Target, a DUF1858 domain-containing protein from Tissierellia: MKLEKSTKIGELVEKYPEVKNFLKTLSPEYSNLDNPELFAMMKDIATLEMVAIKGGFEFDELKEKLENFINA

Starting binder, a nanobody (VHH): EVQLVESGGRLVRTGGSLRLSCAASGSTSSIFVMGWFRQAPGKEREVVALIQINKGTTWHADFVKGRFTISRDNAKNTVYLQMNSLKPEDTAVYYCAAYVLATDLLYWGQGTQVTVSS

Predicted starting complex, target first:
Amino acid sequence: MKLEKSTKIGELVEKYPEVKNFLKTLSPEYSNLDNPELFAMMKDIATLEMVAIKGGFEFDELKEKLENFINA
Amino acid sequence: EVQLVESGGRLVRTGGSLRLSCAASGSTSSIFVMGWFRQAPGKEREVVALIQINKGTTWHADFVKGRFTISRDNAKNTVYLQMNSLKPEDTAVYYCAAYVLATDLLYWGQGTQVTVSS
């Protein structure tokens, strides 16, 4: 799939389930992905742009990391 | 700290309408998203509708799209759920929720019962 600023975290994790664990290796801020009620609330709201900000990354930096992981 | 108080749940007939309210108090300036979940007997709690507080952007679950509308009163830290074309399947306890992004804390109200009769 194409990773854009507007890509929702839920659609990314649905297509690539291992991304959830990969993100947790990048920042402790992503441990919240394990909260099922929070994930249910945010999966269709939280964009990759918001995910980047939460973890302290520029969007293009996070995009590159995700693309490298998905295509490995 | 955030406190949430729901109101408006009651018995209504199939096809009827109802408006739920959720008043937030406490550290309300820190709230990122507010919204509604519901839980029917024997089922898991499910998200119904959400509103991003700063942007005003709304999201609605597919099973309520076109029937339910979330809105907010900018001045009062209150969100509403307008429920139209109610069905017996909409019978549940409706919970208000608020998420504070900075702390990753999710706050809940005590719930309000909505019952839709045939």

The site is a mostly helical surface with a greasy center, formed by the target's Leu38, Met41, Met42, Met50 and loop residue Ile45. Its polar edge includes Glu29, Asn32, Glu37, Asp44 and Lys54. All structures and binding effects here are computed, not measured. Residues are numbered sequentially along each chain, without an antibody scheme.

The nanobody covers the center with Phe32 and Val33 from CDR1, Leu50 and Gln52 from CDR2, Tyr99 and Leu106 from CDR3, and framework Phe37. At the edge, its Arg45 and Trp108 meet target Glu37, its Trp59 meets target Asp44, and its Leu101 and Asp104 meet target Lys54.

Each step makes substitutions in the reference, the best binder so far, and is judged against it. The starting nanobody is the first reference.

Step 1 is p.Gln52Tyr/p.Leu101Asp: a far worse binder, by prediction. In the reference, Gln52 rests on target Ile45, while Leu101 lies against target Lys54 and hydrogen-bonds to it through the backbone. The variant cannot be placed reliably on the target, so its contacts are unknown. Either the bulky ring or the new charge could be responsible.

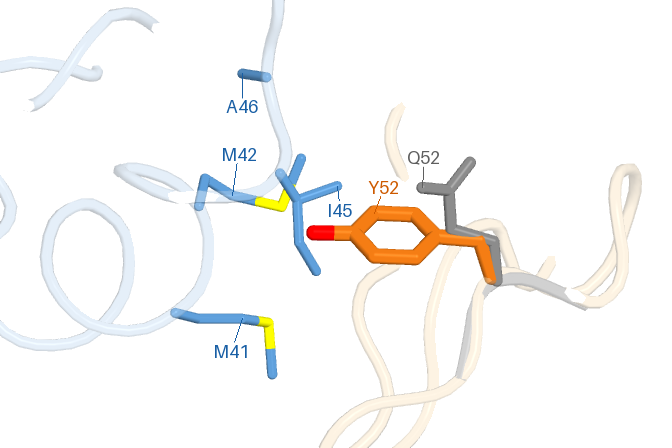
Close-up of p.Gln52Tyr laid onto the reference pose, with the old side chain gray, the new one orange, and target Met41, Met42, Ile45 and Ala46 blue. In every panel, a dashed line is a polar contact in that particular model; only those that persist from model to model count as bonds in the text.

Predicted binding drops in step 2, given p.Leu106Val. The binder's Leu106 normally touches target Glu37, Leu38 and Met41, and with valine no dependable arrangement emerges. Valine is still hydrophobic, but it is shorter and branches nearer the backbone, so it probably cannot reach across the same surface.

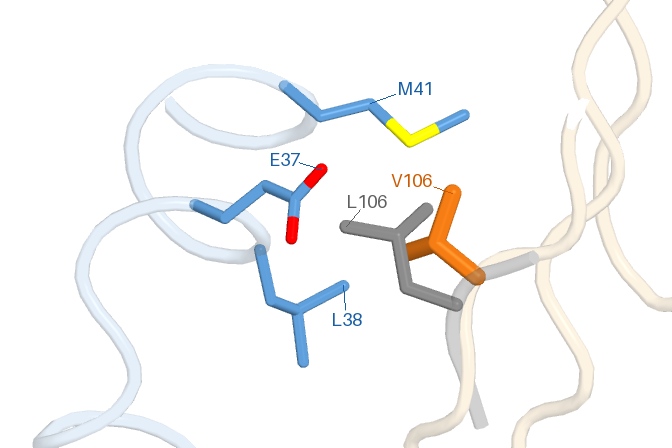
The p.Leu106Val substitution beside target Glu37, Leu38 and Met41.

In step 3, p.Phe32Tyr/p.Leu101Ser/p.Leu106Val renders the modelled binder less sticky. It adds a hydroxyl to the ring lying on target Met42 and Met50, shortens the side chain against target Lys54, and repeats the valine. The new geometry is uncertain. Since p.Leu106Val is unfavorable alone, this says little about the other two substitutions.

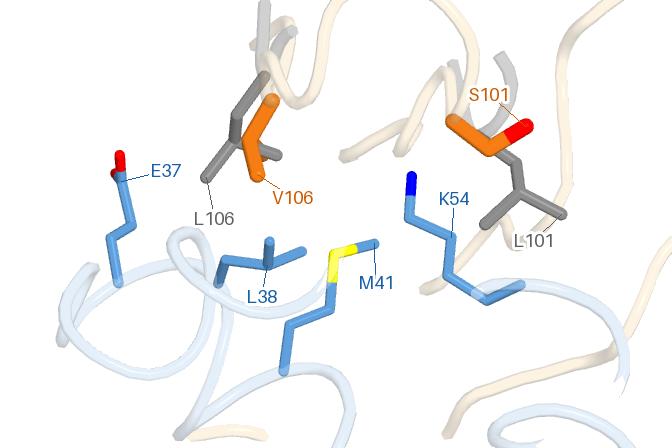
A view of p.Leu106Val and p.Leu101Ser with target Glu37, Leu38, Met41 and Lys54.

Step 4 is p.Phe32Val: essentially no change in predicted binding. Phenylalanine reaches target Met42 and Met50, whereas valine finds no consistent partner. Elsewhere, binder Trp59 replaces Gln52 against target Ile45, and binder Leu101 loses its backbone hydrogen bond to target Lys54. The ring appears dispensable despite its contacts, but without a gain the reference stays.

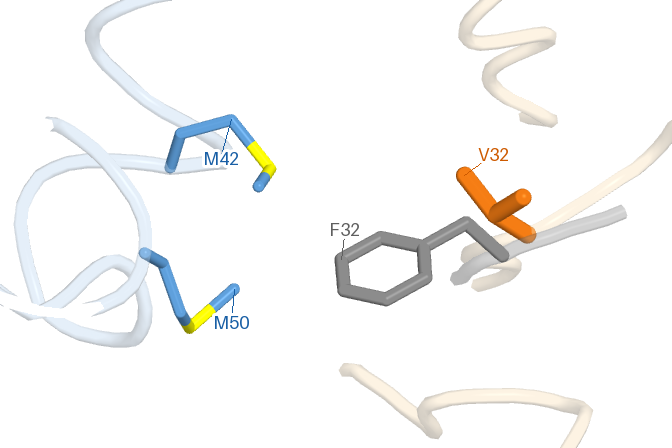
The p.Phe32Val substitution near target Met42 and Met50.

Given p.Gln52Leu/p.Asp104His in step 5, computed binding drops sharply. The binder's Asp104 forms a salt bridge with target Lys54 and a hydrogen bond with target Asn32, although it also sits near the target's like-charged Glu29. The variant has no trustworthy placement. Histidine would give up the salt bridge, a plausible cost, but the change beside target Ile45 may contribute.

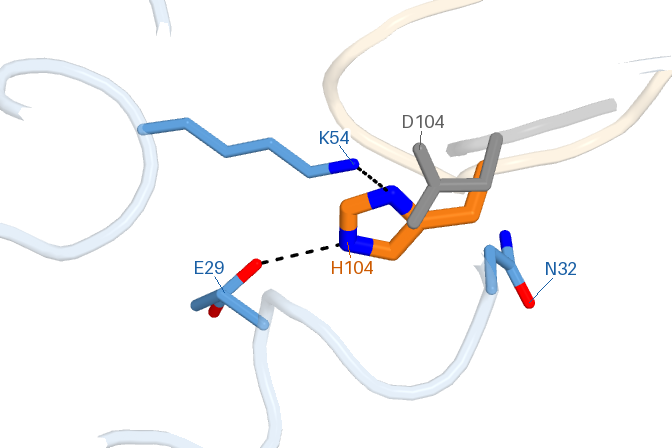
The p.Asp104His substitution among target Glu29, Asn32 and Lys54.

In step 6, p.Thr57Asp/p.Ala102Gln is predicted to make the binder stickier, and both substitutions enter the reference. Binder position 57, in CDR2, has no lasting target contact before or after. In CDR3, Gln102 just grazes target Lys54, where alanine had no regular partner, and binder Trp59 takes over from Gln52 on target Ile45. These small shifts do not clearly explain the gain.

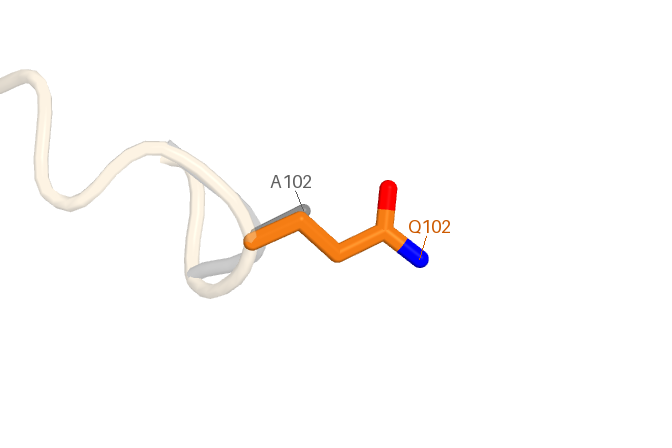
Close-up of p.Ala102Gln, with no target residue near enough to draw.

Step 7 is p.Phe32Ile/p.Gln102Ala/p.Leu106Asn: a much worse binder in the calculation, with no reliable bound geometry. The binder gives up its ring on target Met42 and Met50, the glutamine near target Lys54, and the leucine on target Glu37 and Met41. Polar asparagine seems a poor substitute for leucine beside a methionine, though its effect is not isolated.

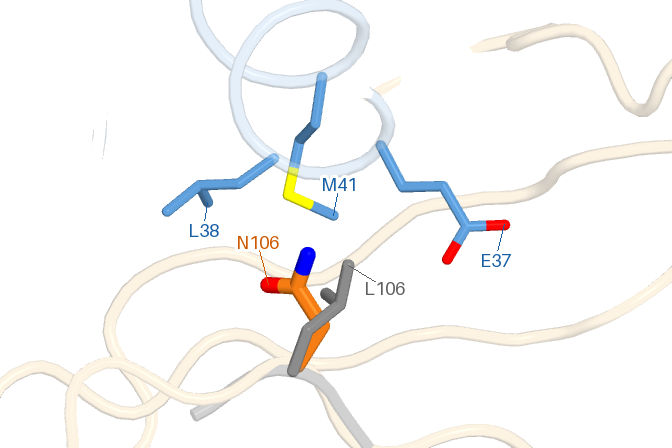
The p.Leu106Asn substitution overlaid on the reference pose, with target Glu37, Leu38 and Met41.

Expected binding falls steeply in step 8, given p.Leu50Met/p.Asp104Arg. The binder's Leu50 sits on target Met41 and Ile45, and methionine keeps that greasy character in a different shape. Arginine reverses the charge facing target Lys54, which could turn attraction into repulsion. This remains an inference, as the variant's contacts cannot be assigned.

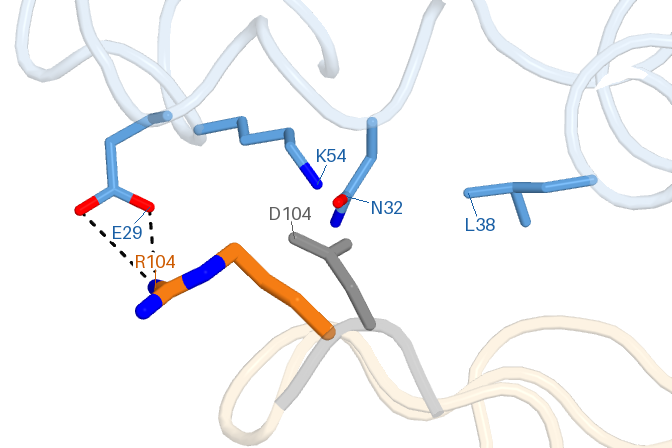
A view of p.Asp104Arg with target Glu29, Asn32, Leu38 and Lys54.

In step 9, p.Tyr99Leu leaves the binder far less sticky, by prediction. Its Tyr99 spans target Leu38, Met41 and Met42 in the middle of the site, and the leucine variant finds no convincing way to sit there. With only one substitution, the lesson is cleaner: hydrophobicity alone seems insufficient, and tyrosine's size and shape probably matter.

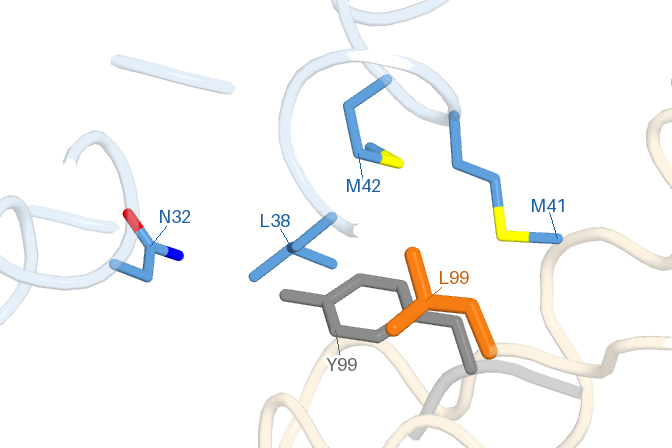
The p.Tyr99Leu substitution with target Asn32, Leu38, Met41 and Met42.

Step 10 is p.Tyr99Lys/p.Asp104Tyr: a far worse predicted binder. Lysine brings a charge to where the binder's ring covered the hydrophobic center, while tyrosine at 104 removes the acid paired with target Lys54. Both look chemically mismatched, but the modelled complex is too uncertain to show what either does.

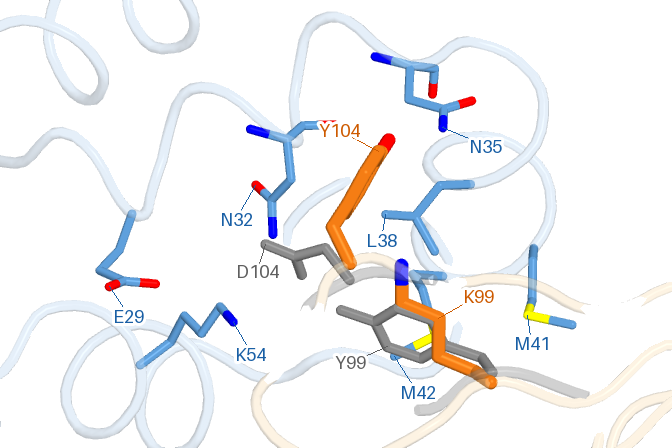
An overlay of p.Tyr99Lys/p.Asp104Tyr on the reference pose, with target residues including Asn32, Leu38, Met41, Met42 and Lys54.

Given p.Thr28Ile/p.Ala97Val/p.Gln102Ala in step 11, predicted binding rises. Binder position 28, in CDR1, has no steady contact either way. Positions 97 and 102 only brush target Met41 and Lys54, respectively, before and after, while binder Leu106 trades target Met41 for Leu38. Valine may fill space near Met41 better, but no single substitution can take the credit. The new reference carries Ile28, Asp57 and Val97, with alanine restored at 102.

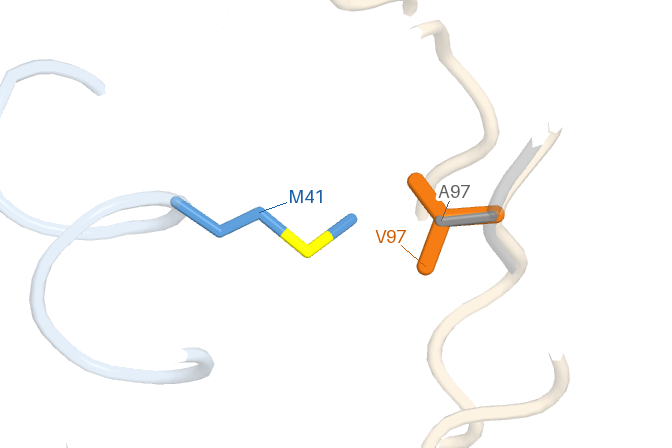
The p.Ala97Val substitution beside target Met41.

In step 12, p.Leu101Ile/p.Asp104Asn/p.Leu106Gly renders the modelled binder much less sticky, and its placement becomes unclear. Isoleucine changes the branching next to target Lys54, and asparagine removes the charge that paired with that lysine. Glycine deletes the side chain resting on target Glu37 and Leu38 and may also loosen CDR3. Several losses could be adding up.

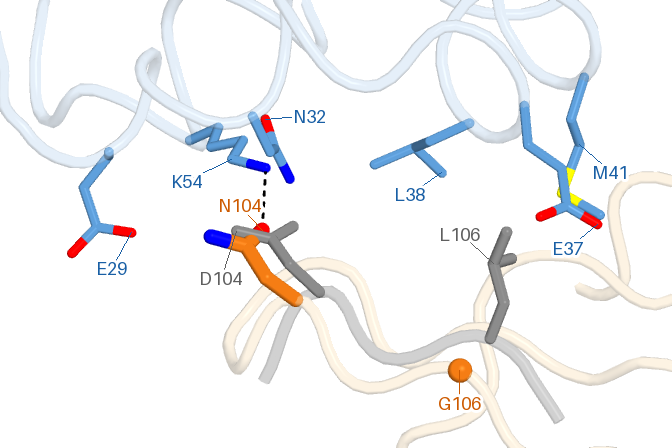
A view of p.Asp104Asn and p.Leu106Gly with target Glu29, Asn32, Glu37, Leu38, Met41 and Lys54.

Step 13 is p.Leu101Phe/p.Leu106Trp: a far worse binder, as computed. Aromatic rings replace the binder leucines that touch target Lys54 and target Glu37 and Leu38, and no credible complex results. Crowding is a reasonable guess. Taken with step 2, this suggests that position 106 suits a leucine-sized group, although the phenylalanine could also be at fault.

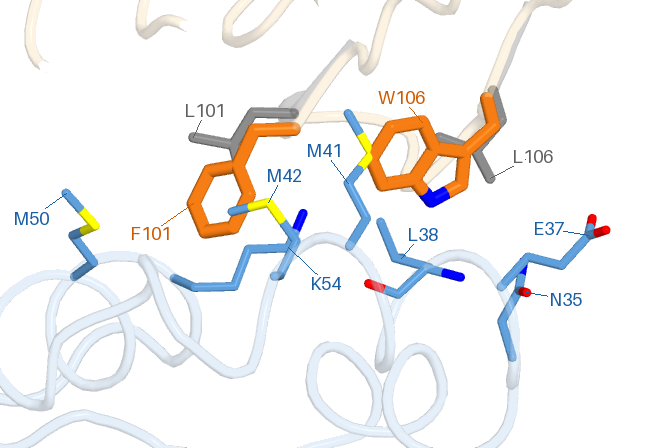
An overlay of p.Leu101Phe/p.Leu106Trp on the reference pose, with target residues including Glu37, Leu38, Met41 and Lys54.

Predicted binding drops heavily in step 14, given p.Val33Ile/p.Tyr99Phe. The binder's Val33 touches target Met41, Met42 and Ile45, but isoleucine loses Met41. Phenylalanine at 99 keeps tyrosine's contacts with target Leu38, Met41 and Met42. Nearby, binder Leu106 gains target Met41 and binder Phe32 loses target Met42. These changes look modest for so large a loss. Extra bulk at 33 or the missing hydroxyl at 99 may disturb a close fit.

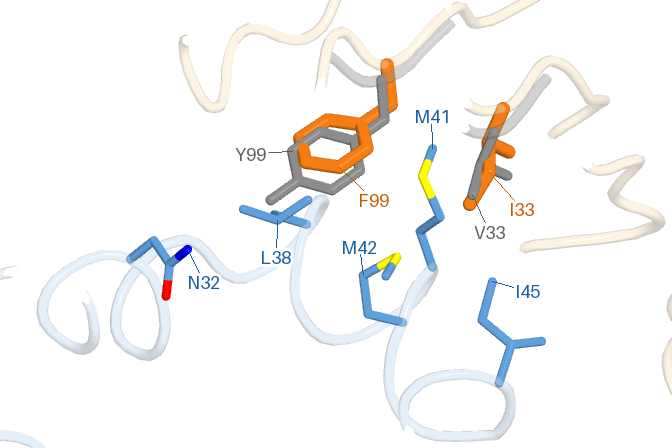
Close-up of p.Val33Ile/p.Tyr99Phe with target Asn32, Leu38, Met41, Met42 and Ile45.

In step 15, p.Leu101Gln makes the binder stickier in the prediction and joins the reference. Like leucine, glutamine lies against target Lys54 and keeps the backbone hydrogen bond, so no new contact explains the gain. A long, neutral, polar side chain may simply suit this charged edge better while still resting along the lysine.

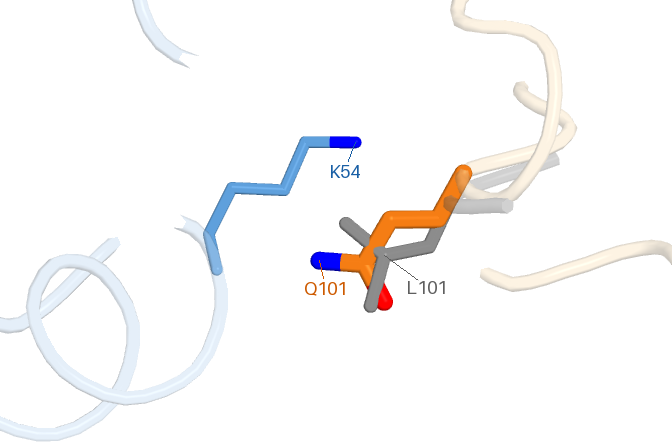
The p.Leu101Gln substitution next to target Lys54.

Step 16 is p.Tyr99Phe/p.Asp104Gly: a much worse binder, by computation. The ring over the target's hydrophobic center loses its hydroxyl, and glycine has no side chain to offer target Asn32 or Lys54. The bound arrangement is unresolved. Phe99 again appears in a poor variant, but again with a companion, so its own cost is unknown.

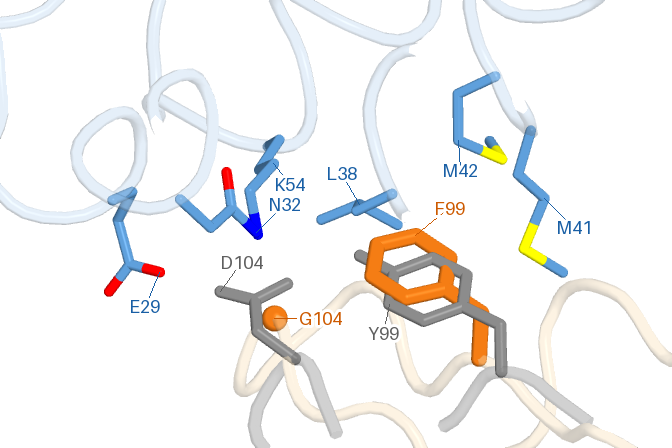
A view of p.Tyr99Phe/p.Asp104Gly with target Glu29, Asn32, Leu38, Met41, Met42 and Lys54.

Given p.Trp59Arg/p.Tyr99Ile/p.Gln101Trp in step 17, expected binding plunges. The binder loses the tryptophan on target Asp44 and Ile45 along with its central tyrosine, and gains a bulky ring at the position beside target Lys54. No new contacts can be trusted. Step 9 suggests that losing the tyrosine could be enough, without clearing the other substitutions.

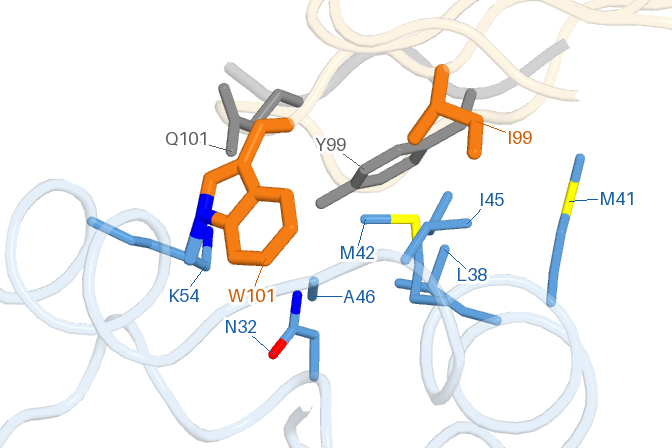
Close-up of p.Tyr99Ile and p.Gln101Trp with target residues including Leu38, Met41, Met42, Ile45 and Lys54.

In step 18, p.Val97Ala/p.Asp104Glu is predicted to render the binder far less sticky. In the current reference Val97 sits against target Met41, which alanine only skims. Glutamate keeps the salt bridge to target Lys54 and stays near target Glu29 and Asn32, but loses the hydrogen bond to Asn32. Binder Gln101 also leaves Lys54 and binder Tyr99 leaves target Met42, while binder Leu106 regains Met41. The longer acid may displace CDR3, the smaller residue at 97 may support it less well, or both.

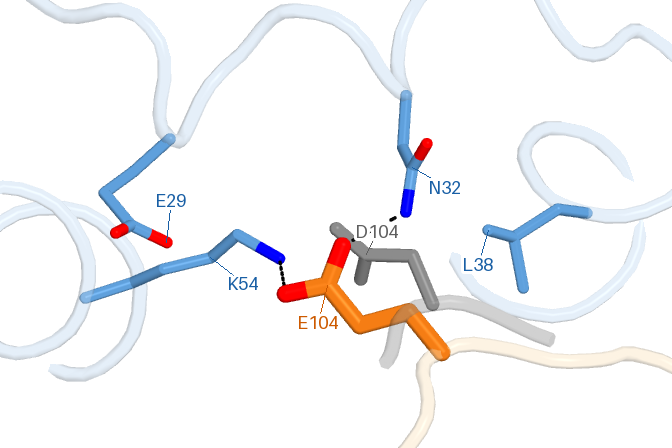
The p.Asp104Glu substitution among target Glu29, Asn32, Leu38 and Lys54.

Step 19 is p.Tyr99Val: a far worse predicted binder, with no well-defined position on the target. Valine is probably too small to cover target Leu38, Met41 and Met42 as tyrosine does. As with leucine, an aliphatic side chain does not stand in for the ring.

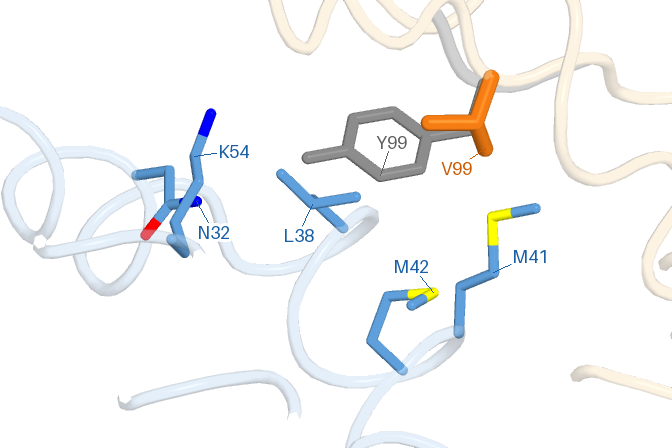
The p.Tyr99Val substitution laid onto the reference pose, with target Asn32, Leu38, Met41, Met42 and Lys54.

The best design overall is the reference from step 15: EVQLVESGGRLVRTGGSLRLSCAASGSISSIFVMGWFRQAPGKEREVVALIQINKGDTWHADFVKGRFTISRDNAKNTVYLQMNSLKPEDTAVYYCVAYVQATDLLYWGQGTQVTVSS

It differs from the start by p.Thr28Ile/p.Thr57Asp/p.Ala97Val/p.Leu101Gln and is predicted to bind far better, although confidence in its modelled interface is only moderate.

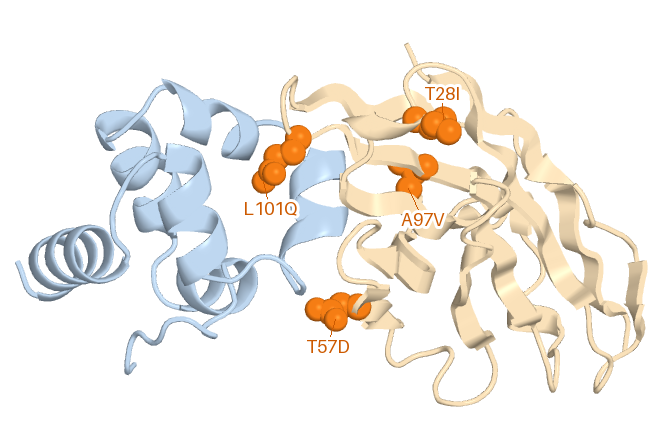
The whole final complex, with the target pale blue, the binder pale orange, and side chains that differ from the start as orange spheres.

The predictions favor a binder that closely fits the target's Leu38, Met41, Met42 and Ile45. The clearest preferences are tyrosine at binder position 99 and leucine at 106, both supported by single substitutions. The binder's Val33, Phe37, Leu50 and Val97 complete this hydrophobic surface, with Trp59 over target Asp44 and Ile45. The ring at binder position 32 appears optional. Its Ile28 and Asp57 arrive in improved variants but make no steady contact, so their value is unsettled.

At the edge, the predictions favor glutamine over leucine at binder position 101, against target Lys54. They also point to a short acid at 104, linking target Lys54 and Asn32: every variant lacking Asp104 fares far worse, though each carries another substitution too. The binder's Arg45 and Trp108 meet target Glu37 but are never varied.

The changes to avoid, on these predictions, are aliphatic replacements for the binder's Tyr99 and shortening of its Leu106. More tentatively, they also argue against a polar or very bulky residue at 106 and any change of charge or length at 104.